The target was an AlpA family transcriptional regulator.

Target sequence: MALAFSPIATPTLLRLPGVCAQVGLSKSQIYRLIRAGDFPPPVRLGANSVAWPADQIGMWVHEKISAVRLV

Starting antibody Fv, with the heavy chain (HC) and light chain (LC) each numbered sequentially: VH: EVQLVESGGGLVQPGGSLRLSCAASGFSVSKYIIHWVRQAPGKGLEWVAYINAKFGSTDYADSVKGRFTISADTSKNTAYLQMNSLRAEDTAVYYCARLRTDDGTFTGFYFLYWGQGTLVTVSS VL: DIQMTQSPSSLSASVGDRVTITCRASQDISDLLAWYQQKPGKAPKLLIYSASTLQSGVPSRFSGSGSGTDFTLTISSLQPEDFATYYCQQTYTIWATFGQGTKVEIK

Every structure and outcome here reflects how a prediction model saw the interface, and none was measured in a lab.

## Round 1: HC T107Y, LC W95H

For HC T107Y with LC W95H, the model expected binding to fall. In the baseline, T107 in CDR-H3 hydrogen-bonded to target R35, and W95 in CDR-L3 lay against target P42, V43, R44 and V50. The variant could not be placed reliably. Tyrosine may have been too bulky for the threonine's site, or histidine too small and polar to replace the tryptophan. The starting design remained the baseline.

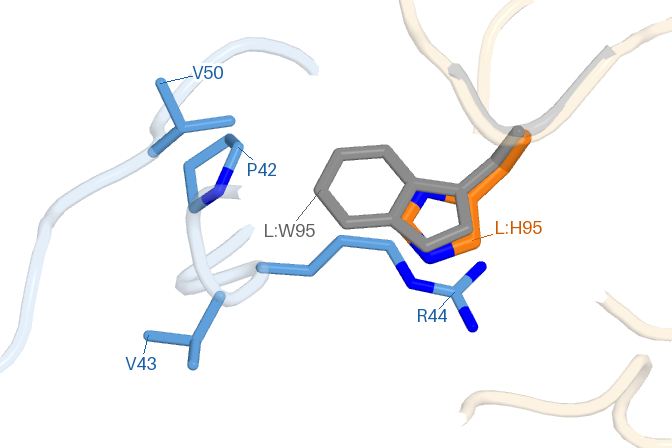
LC W95H overlaid on the baseline pose, with the old side chain gray, the new one orange, and target P42, V43, R44 and V50 blue. In every panel, a dashed line is a polar contact in that particular model; only those that persist from model to model count as bonds in the text.

## Round 2: HC N52K, G104Y

With HC N52K and G104Y, predicted binding went down. N52 in CDR-H2 had hydrogen-bonded to the backbone of target G37, while G104 in CDR-H3 only grazed target R32. No dependable pose emerged. A long, charged lysine may have fitted poorly so near the target backbone, or the loop may not have accommodated an aromatic ring at 104. Neither mutation was kept.

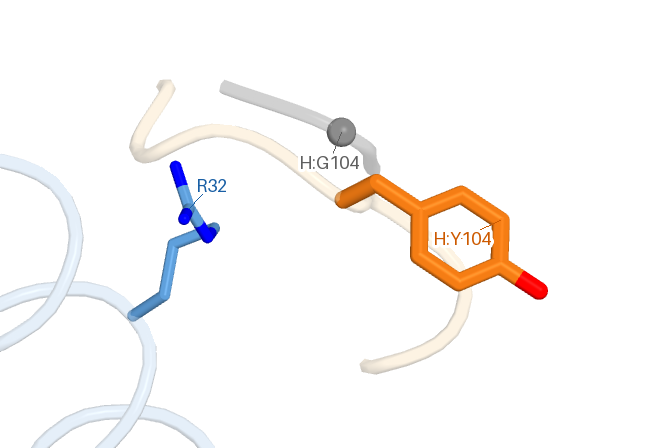
HC G104Y overlaid on the baseline pose, beside target R32.

## Round 3: HC R100I, LC W95Q

The variant with HC R100I and LC W95Q was expected to bind more weakly than the baseline, and was dropped. R100 in CDR-H3 had bonded to target R35 through its backbone, which isoleucine could in principle also do. Glutamine, however, lacked the broad ring that W95 laid over target P42 to R44 and V50. That loss was a plausible cause, but the pose was uncertain and neither mutation was tested alone.

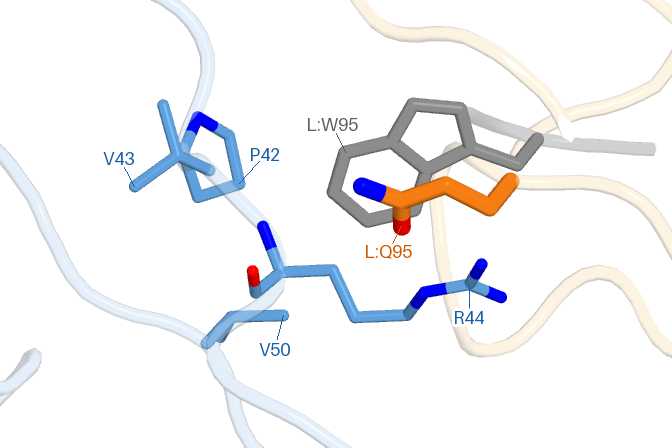
LC W95Q with target P42, V43, R44 and V50.

## Round 4: HC F106M, LC I94Y

HC F106M with LC I94Y was likely detrimental to binding, so the baseline stood. F106 in CDR-H3 had rested on Y31, R32 and R35 of a target helix, and I94 in CDR-L3 had just reached target I34. The model did not settle on a pose. Flexible methionine may have covered the helix less well than a flat ring, or tyrosine may have crowded the interface edge.

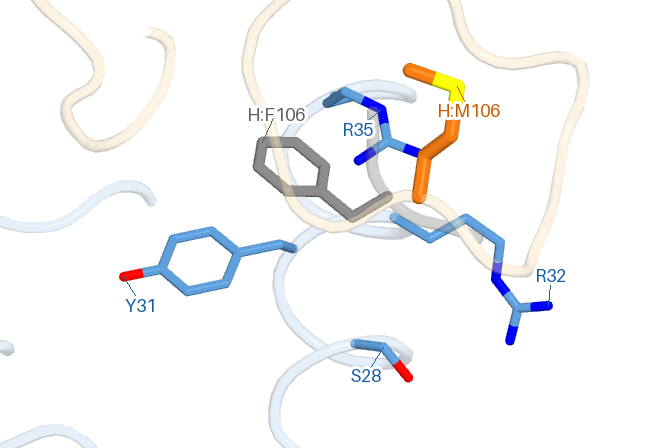
HC F106M with target S28, Y31, R32 and R35.

## Round 5: HC K31Y, LC Q27T

For HC K31Y with LC Q27T, the model expected binding to hold. Tyrosine at 31 in CDR-H1 brushed target A36 and G37 as lightly as lysine had. In CDR-L1, the shorter threonine gave up the glutamine's packing against target N48, suggesting that this contact contributed little. The pair was not carried forward.

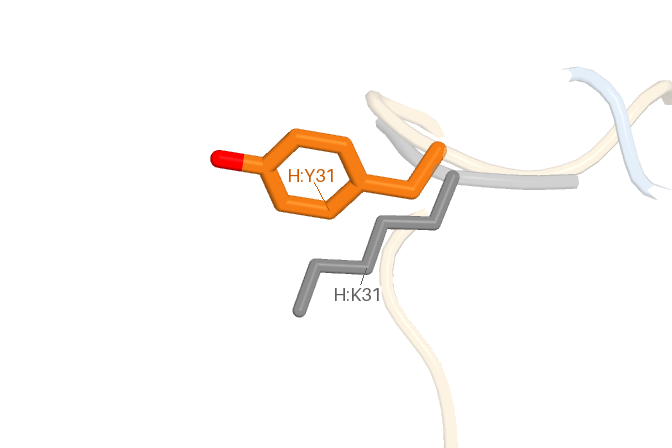
HC K31Y, with no target residue near enough to draw.

## Round 6: HC F55G, T107V, F109I

With HC F55G, T107V and F109I, modelled binding went down. F55 in CDR-H2 had covered target D38, F39, P40 and W60. In CDR-H3, T107 had bonded to target R35, and F109 had leaned on target I34 and R35. The mutations removed two aromatic rings and a hydroxyl, and no convincing complex was found. Any of those losses could have been responsible, and all three mutations were discarded.

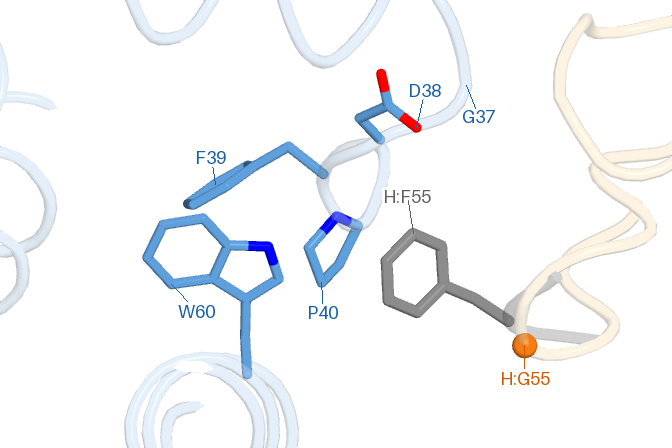
HC F55G overlaid on the baseline pose, with target G37 to P40 and W60.

## Round 7: HC Y32I, F106E, LC W95L

The variant carrying HC Y32I, HC F106E and LC W95L was expected to bind less tightly than the baseline, and was set aside. Y32 in CDR-H1 had only skimmed target A36, whereas F106 had covered the target helix and W95 the patch around target R44. With no trustworthy pose, the cause remained an inference: a charged glutamate and a smaller leucine may have been poor substitutes for those two packing rings.

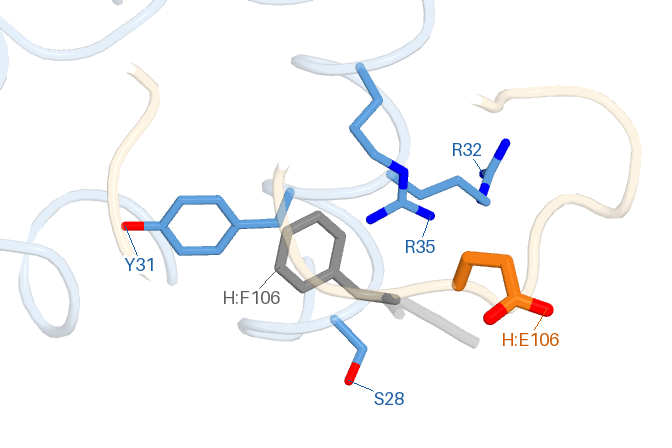
HC F106E with target S28, Y31, R32 and R35.

## Round 8: HC T107S, Y110E

HC T107S with Y110E was predicted to be detrimental to binding and was not kept. Both CDR-H3 positions had faced target R35, T107 with a hydrogen bond and Y110 with a glancing contact. Serine retained a hydroxyl and glutamate offered a complementary charge, yet the model could not position the variant with confidence. The contacts did not explain the loss.

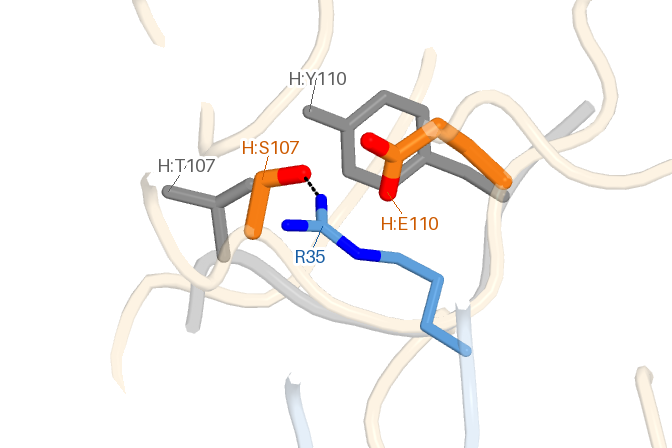
HC T107S and Y110E with target R35.

## Round 9: HC Y110R

For HC Y110R alone, the model expected binding to fall. The tyrosine had scarcely met target R35, but replacing it left the pose unresolved. Arginine may have repelled R35, although a role for tyrosine in supporting this version of CDR-H3 would also fit the preceding result with glutamate. The baseline was unchanged.

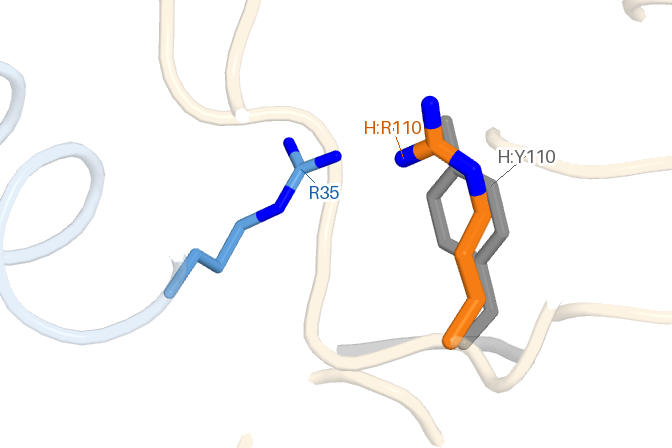
HC Y110R with target R35.

## Round 10: HC Y50K, F55D

With HC Y50K and F55D, computed binding went down. These CDR-H2 rings had covered a largely nonpolar surface, Y50 on target P41 and F55 on target D38, F39, P40 and W60. No reliable pose was obtained. Burying charges there would probably be costly, particularly an aspartate beside target D38. Both mutations were dropped.

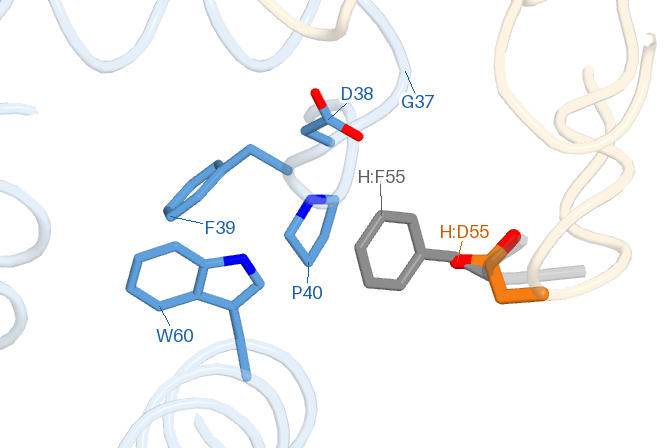
HC F55D overlaid on the baseline pose, with target G37 to P40 and W60.

## Round 11: HC L99Y, R100Q

The HC L99Y and R100Q variant was expected to bind far more tightly than the baseline, and replaced it. In CDR-H3, Y99 lay against target R35 as leucine had, and Q100 kept the backbone hydrogen bond to it. The salt bridge to R35 passed from HC D103 to HC D102, and LC W95 lost its contact with target V43.

An aromatic ring can interact favorably with arginine's charged group, and glutamine removed a positive charge from the same neighborhood. Either could have helped, and this round did not separate them.

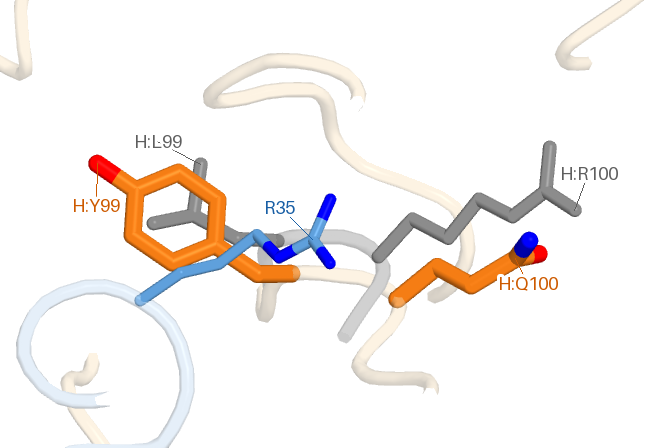
HC L99Y and R100Q with target R35.

## Round 12: HC N52S

HC N52S was likely beneficial for binding and joined the baseline. By this stage N52 made only faint contact with target G37, F39 and P41, whereas serine sat against P41. HC F55 also reached P41, and HC K31 gained a hydrogen bond to the backbone of target A36 and a salt bridge with target D38. HC I33 came away from target G37. The smaller side chain probably let the neighboring CDRs settle more closely around this target loop.

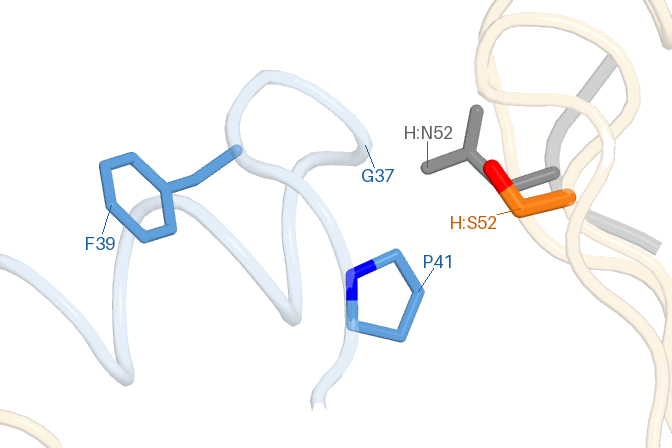
HC N52S with target G37, F39 and P41.

## Round 13: HC F55Y

For HC F55Y, the model expected binding to hold steady. Tyrosine preserved the packing on target D38 to P41 and W60. It added hydrogen bonds to the backbone of target D38 and F39, and its own backbone bonded to target Q56, while HC K31 lost its bond to target A36. The new bonds may only have repaid that loss and the cost of taking a hydroxyl out of water. Phenylalanine was retained.

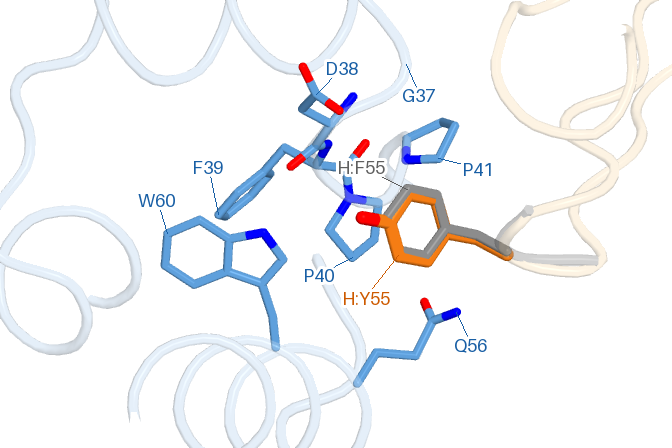
HC F55Y with target G37 to P41, Q56 and W60.

## Round 14: LC T93S

With LC T93S, predicted binding stayed put. Neither residue at this CDR-L3 position made lasting contact with the target. In the HC framework, Y60 lost its backbone hydrogen bond to target R44, and K65 no longer held its positive charge near that arginine. These changes may have offset each other or simply been minor. Threonine stayed in the baseline.

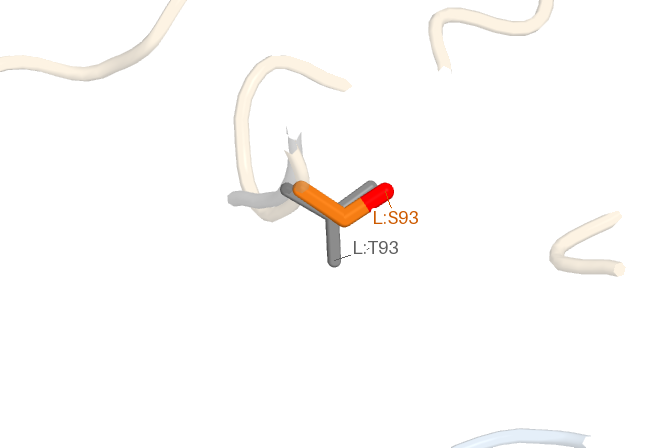
LC T93S, with no target residue near enough to draw.

## Round 15: HC S52T, Y99R, LC I94V

The variant with HC S52T, HC Y99R and LC I94V was expected to bind far more weakly than the baseline. S52 had rested on target P41 and Y99 on target R35, while I94 lightly touched target I34, P41 and P42. The model found no secure placement. Arginine at 99 could have repelled R35, and threonine's extra methyl could have spoiled the close fit at 52, but neither effect was isolated. None of the three was kept.

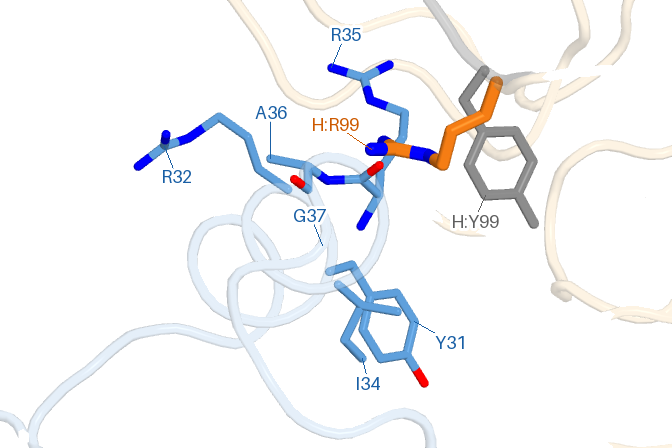
HC Y99R overlaid on the baseline pose, with target Y31, R32 and I34 to G37.

## Round 16: HC F55L, D103Y

HC F55L with D103Y was likely very detrimental to binding and was rejected. Where phenylalanine had spanned target D38 to P41 and W60, leucine reached only G37 and F39. In CDR-H3, D103 had grazed target R32, and tyrosine found no stable partner. HC K31 lost its bonds to target A36 and D38, and HC S52 left target P41, although HC I33 regained target G37. This undid the contact changes of round 12, suggesting that hydrophobicity alone was not enough at 55, though D103Y may have contributed.

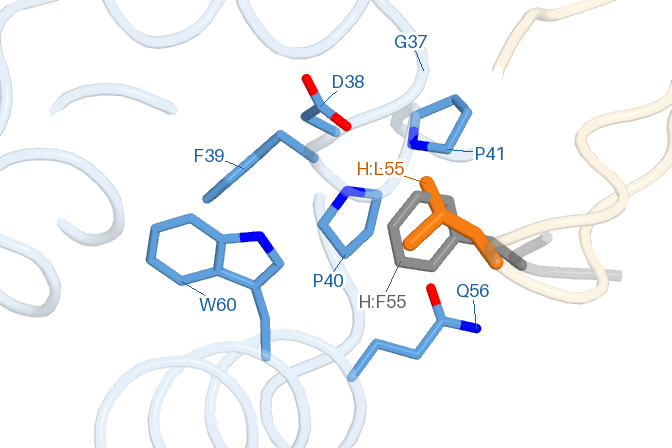
HC F55L with target G37 to P41, Q56 and W60.

## Round 17: HC Q100R, G104E, Y110Q

For HC Q100R, G104E and Y110Q together, the model expected binding to rise, and all three entered the baseline. These CDR-H3 positions kept their contacts: backbone hydrogen bonds from 100 to target R35 and from 104 to target R32, and a marginal touch from 110 on R35. The restored R100 also brought a like charge close to R35.

The contacts therefore did not explain the gain. Glutamate may have complemented the arginine-bearing helix at a distance, but it formed no salt bridge. The return of R100 hinted that L99Y had mattered more in round 11, without proving it.

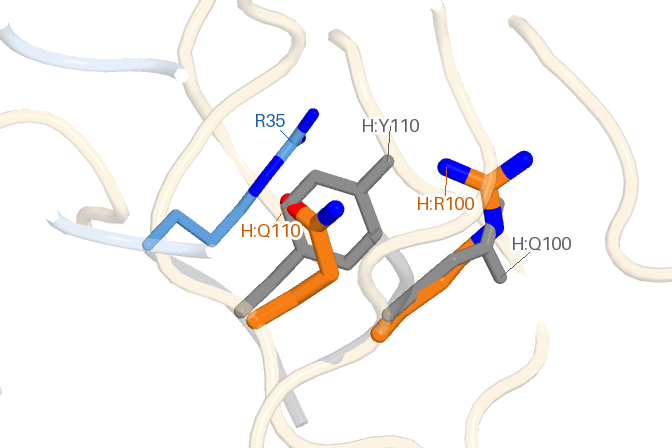
HC Q100R and Y110Q with target R35.

## Round 18: HC F55A, S57G

With HC F55A and S57G, predicted binding went down sharply. Alanine still met target F39 and P40, but lost target D38, P41 and W60 and the backbone bond to target Q56. Glycine at 57, also in CDR-H2, hardly reached P41, where serine had packed. HC K31 lost its bonds to target A36 and D38, and HC Y32 came off A36. New contacts from HC I33 to target G37 and from the HC F106 backbone to target S28 apparently could not make up for the thinner CDR-H2 surface. Neither mutation was adopted.

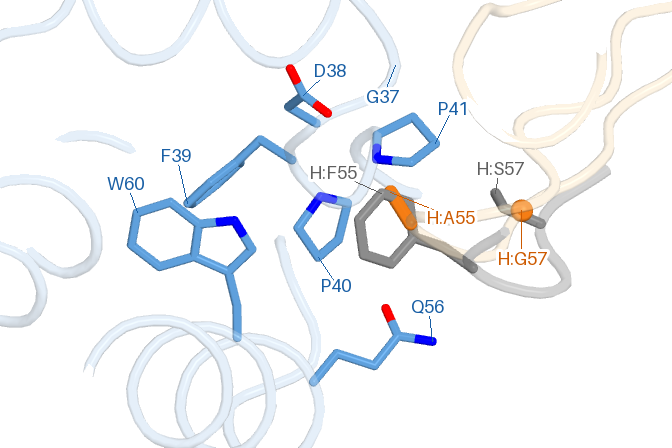
HC F55A and S57G with target G37 to P41, Q56 and W60.

## The resulting design and what the target wants

The best design was the round 17 baseline, which carried HC N52S, L99Y, G104E and Y110Q with an unchanged LC. It was predicted to bind far better than the start, with a confidently modelled interface.

Final sequence: VH: EVQLVESGGGLVQPGGSLRLSCAASGFSVSKYIIHWVRQAPGKGLEWVAYISAKFGSTDYADSVKGRFTISADTSKNTAYLQMNSLRAEDTAVYYCARYRTDDETFTGFQFLYWGQGTLVTVSS VL: DIQMTQSPSSLSASVGDRVTITCRASQDISDLLAWYQQKPGKAPKLLIYSASTLQSGVPSRFSGSGSGTDFTLTISSLQPEDFATYYCQQTYTIWATFGQGTKVEIK

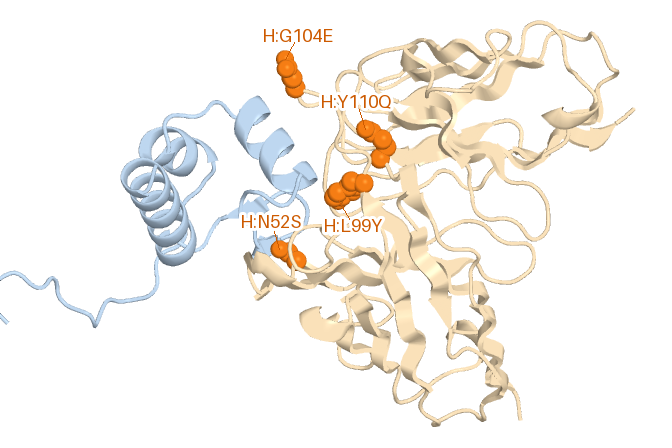
The whole final complex, with the target pale blue, the binder pale orange and the side chains that differ from the start as orange spheres.

The predictions favored a CDR-H3 wrapped around target R35, with aromatic rings at HC 99, 106 and 109, a hydrogen-bonding threonine at 107, and backbone bonds from 100, 105 and 108. Glutamate at HC 104 and glutamine at 110 were favored as a set with R100. Most of these preferences came from combined mutations, so their individual weights remained uncertain.

On the target loop from G37 to P41, the evidence was more direct. The model preferred a small serine to asparagine at HC 52, and accepted phenylalanine or tyrosine at HC 55, where the ring reached target W60. HC Y50 and S57 flanked target P41, and HC K31 and K54 paired with target D38. Further along, LC W95 covered target P42, R44 and V50, and HC D59 formed a salt bridge with R44.

The predictions argued against giving up the aromatic side chains at HC 55 and 106 or the tryptophan at LC 95, since every variant that did so fared worse, though always alongside other mutations. They also disfavored arginine at HC 110 and, less certainly, arginine at HC 99, larger residues at HC 52, and charges at HC 50 and 55 against the target's prolines.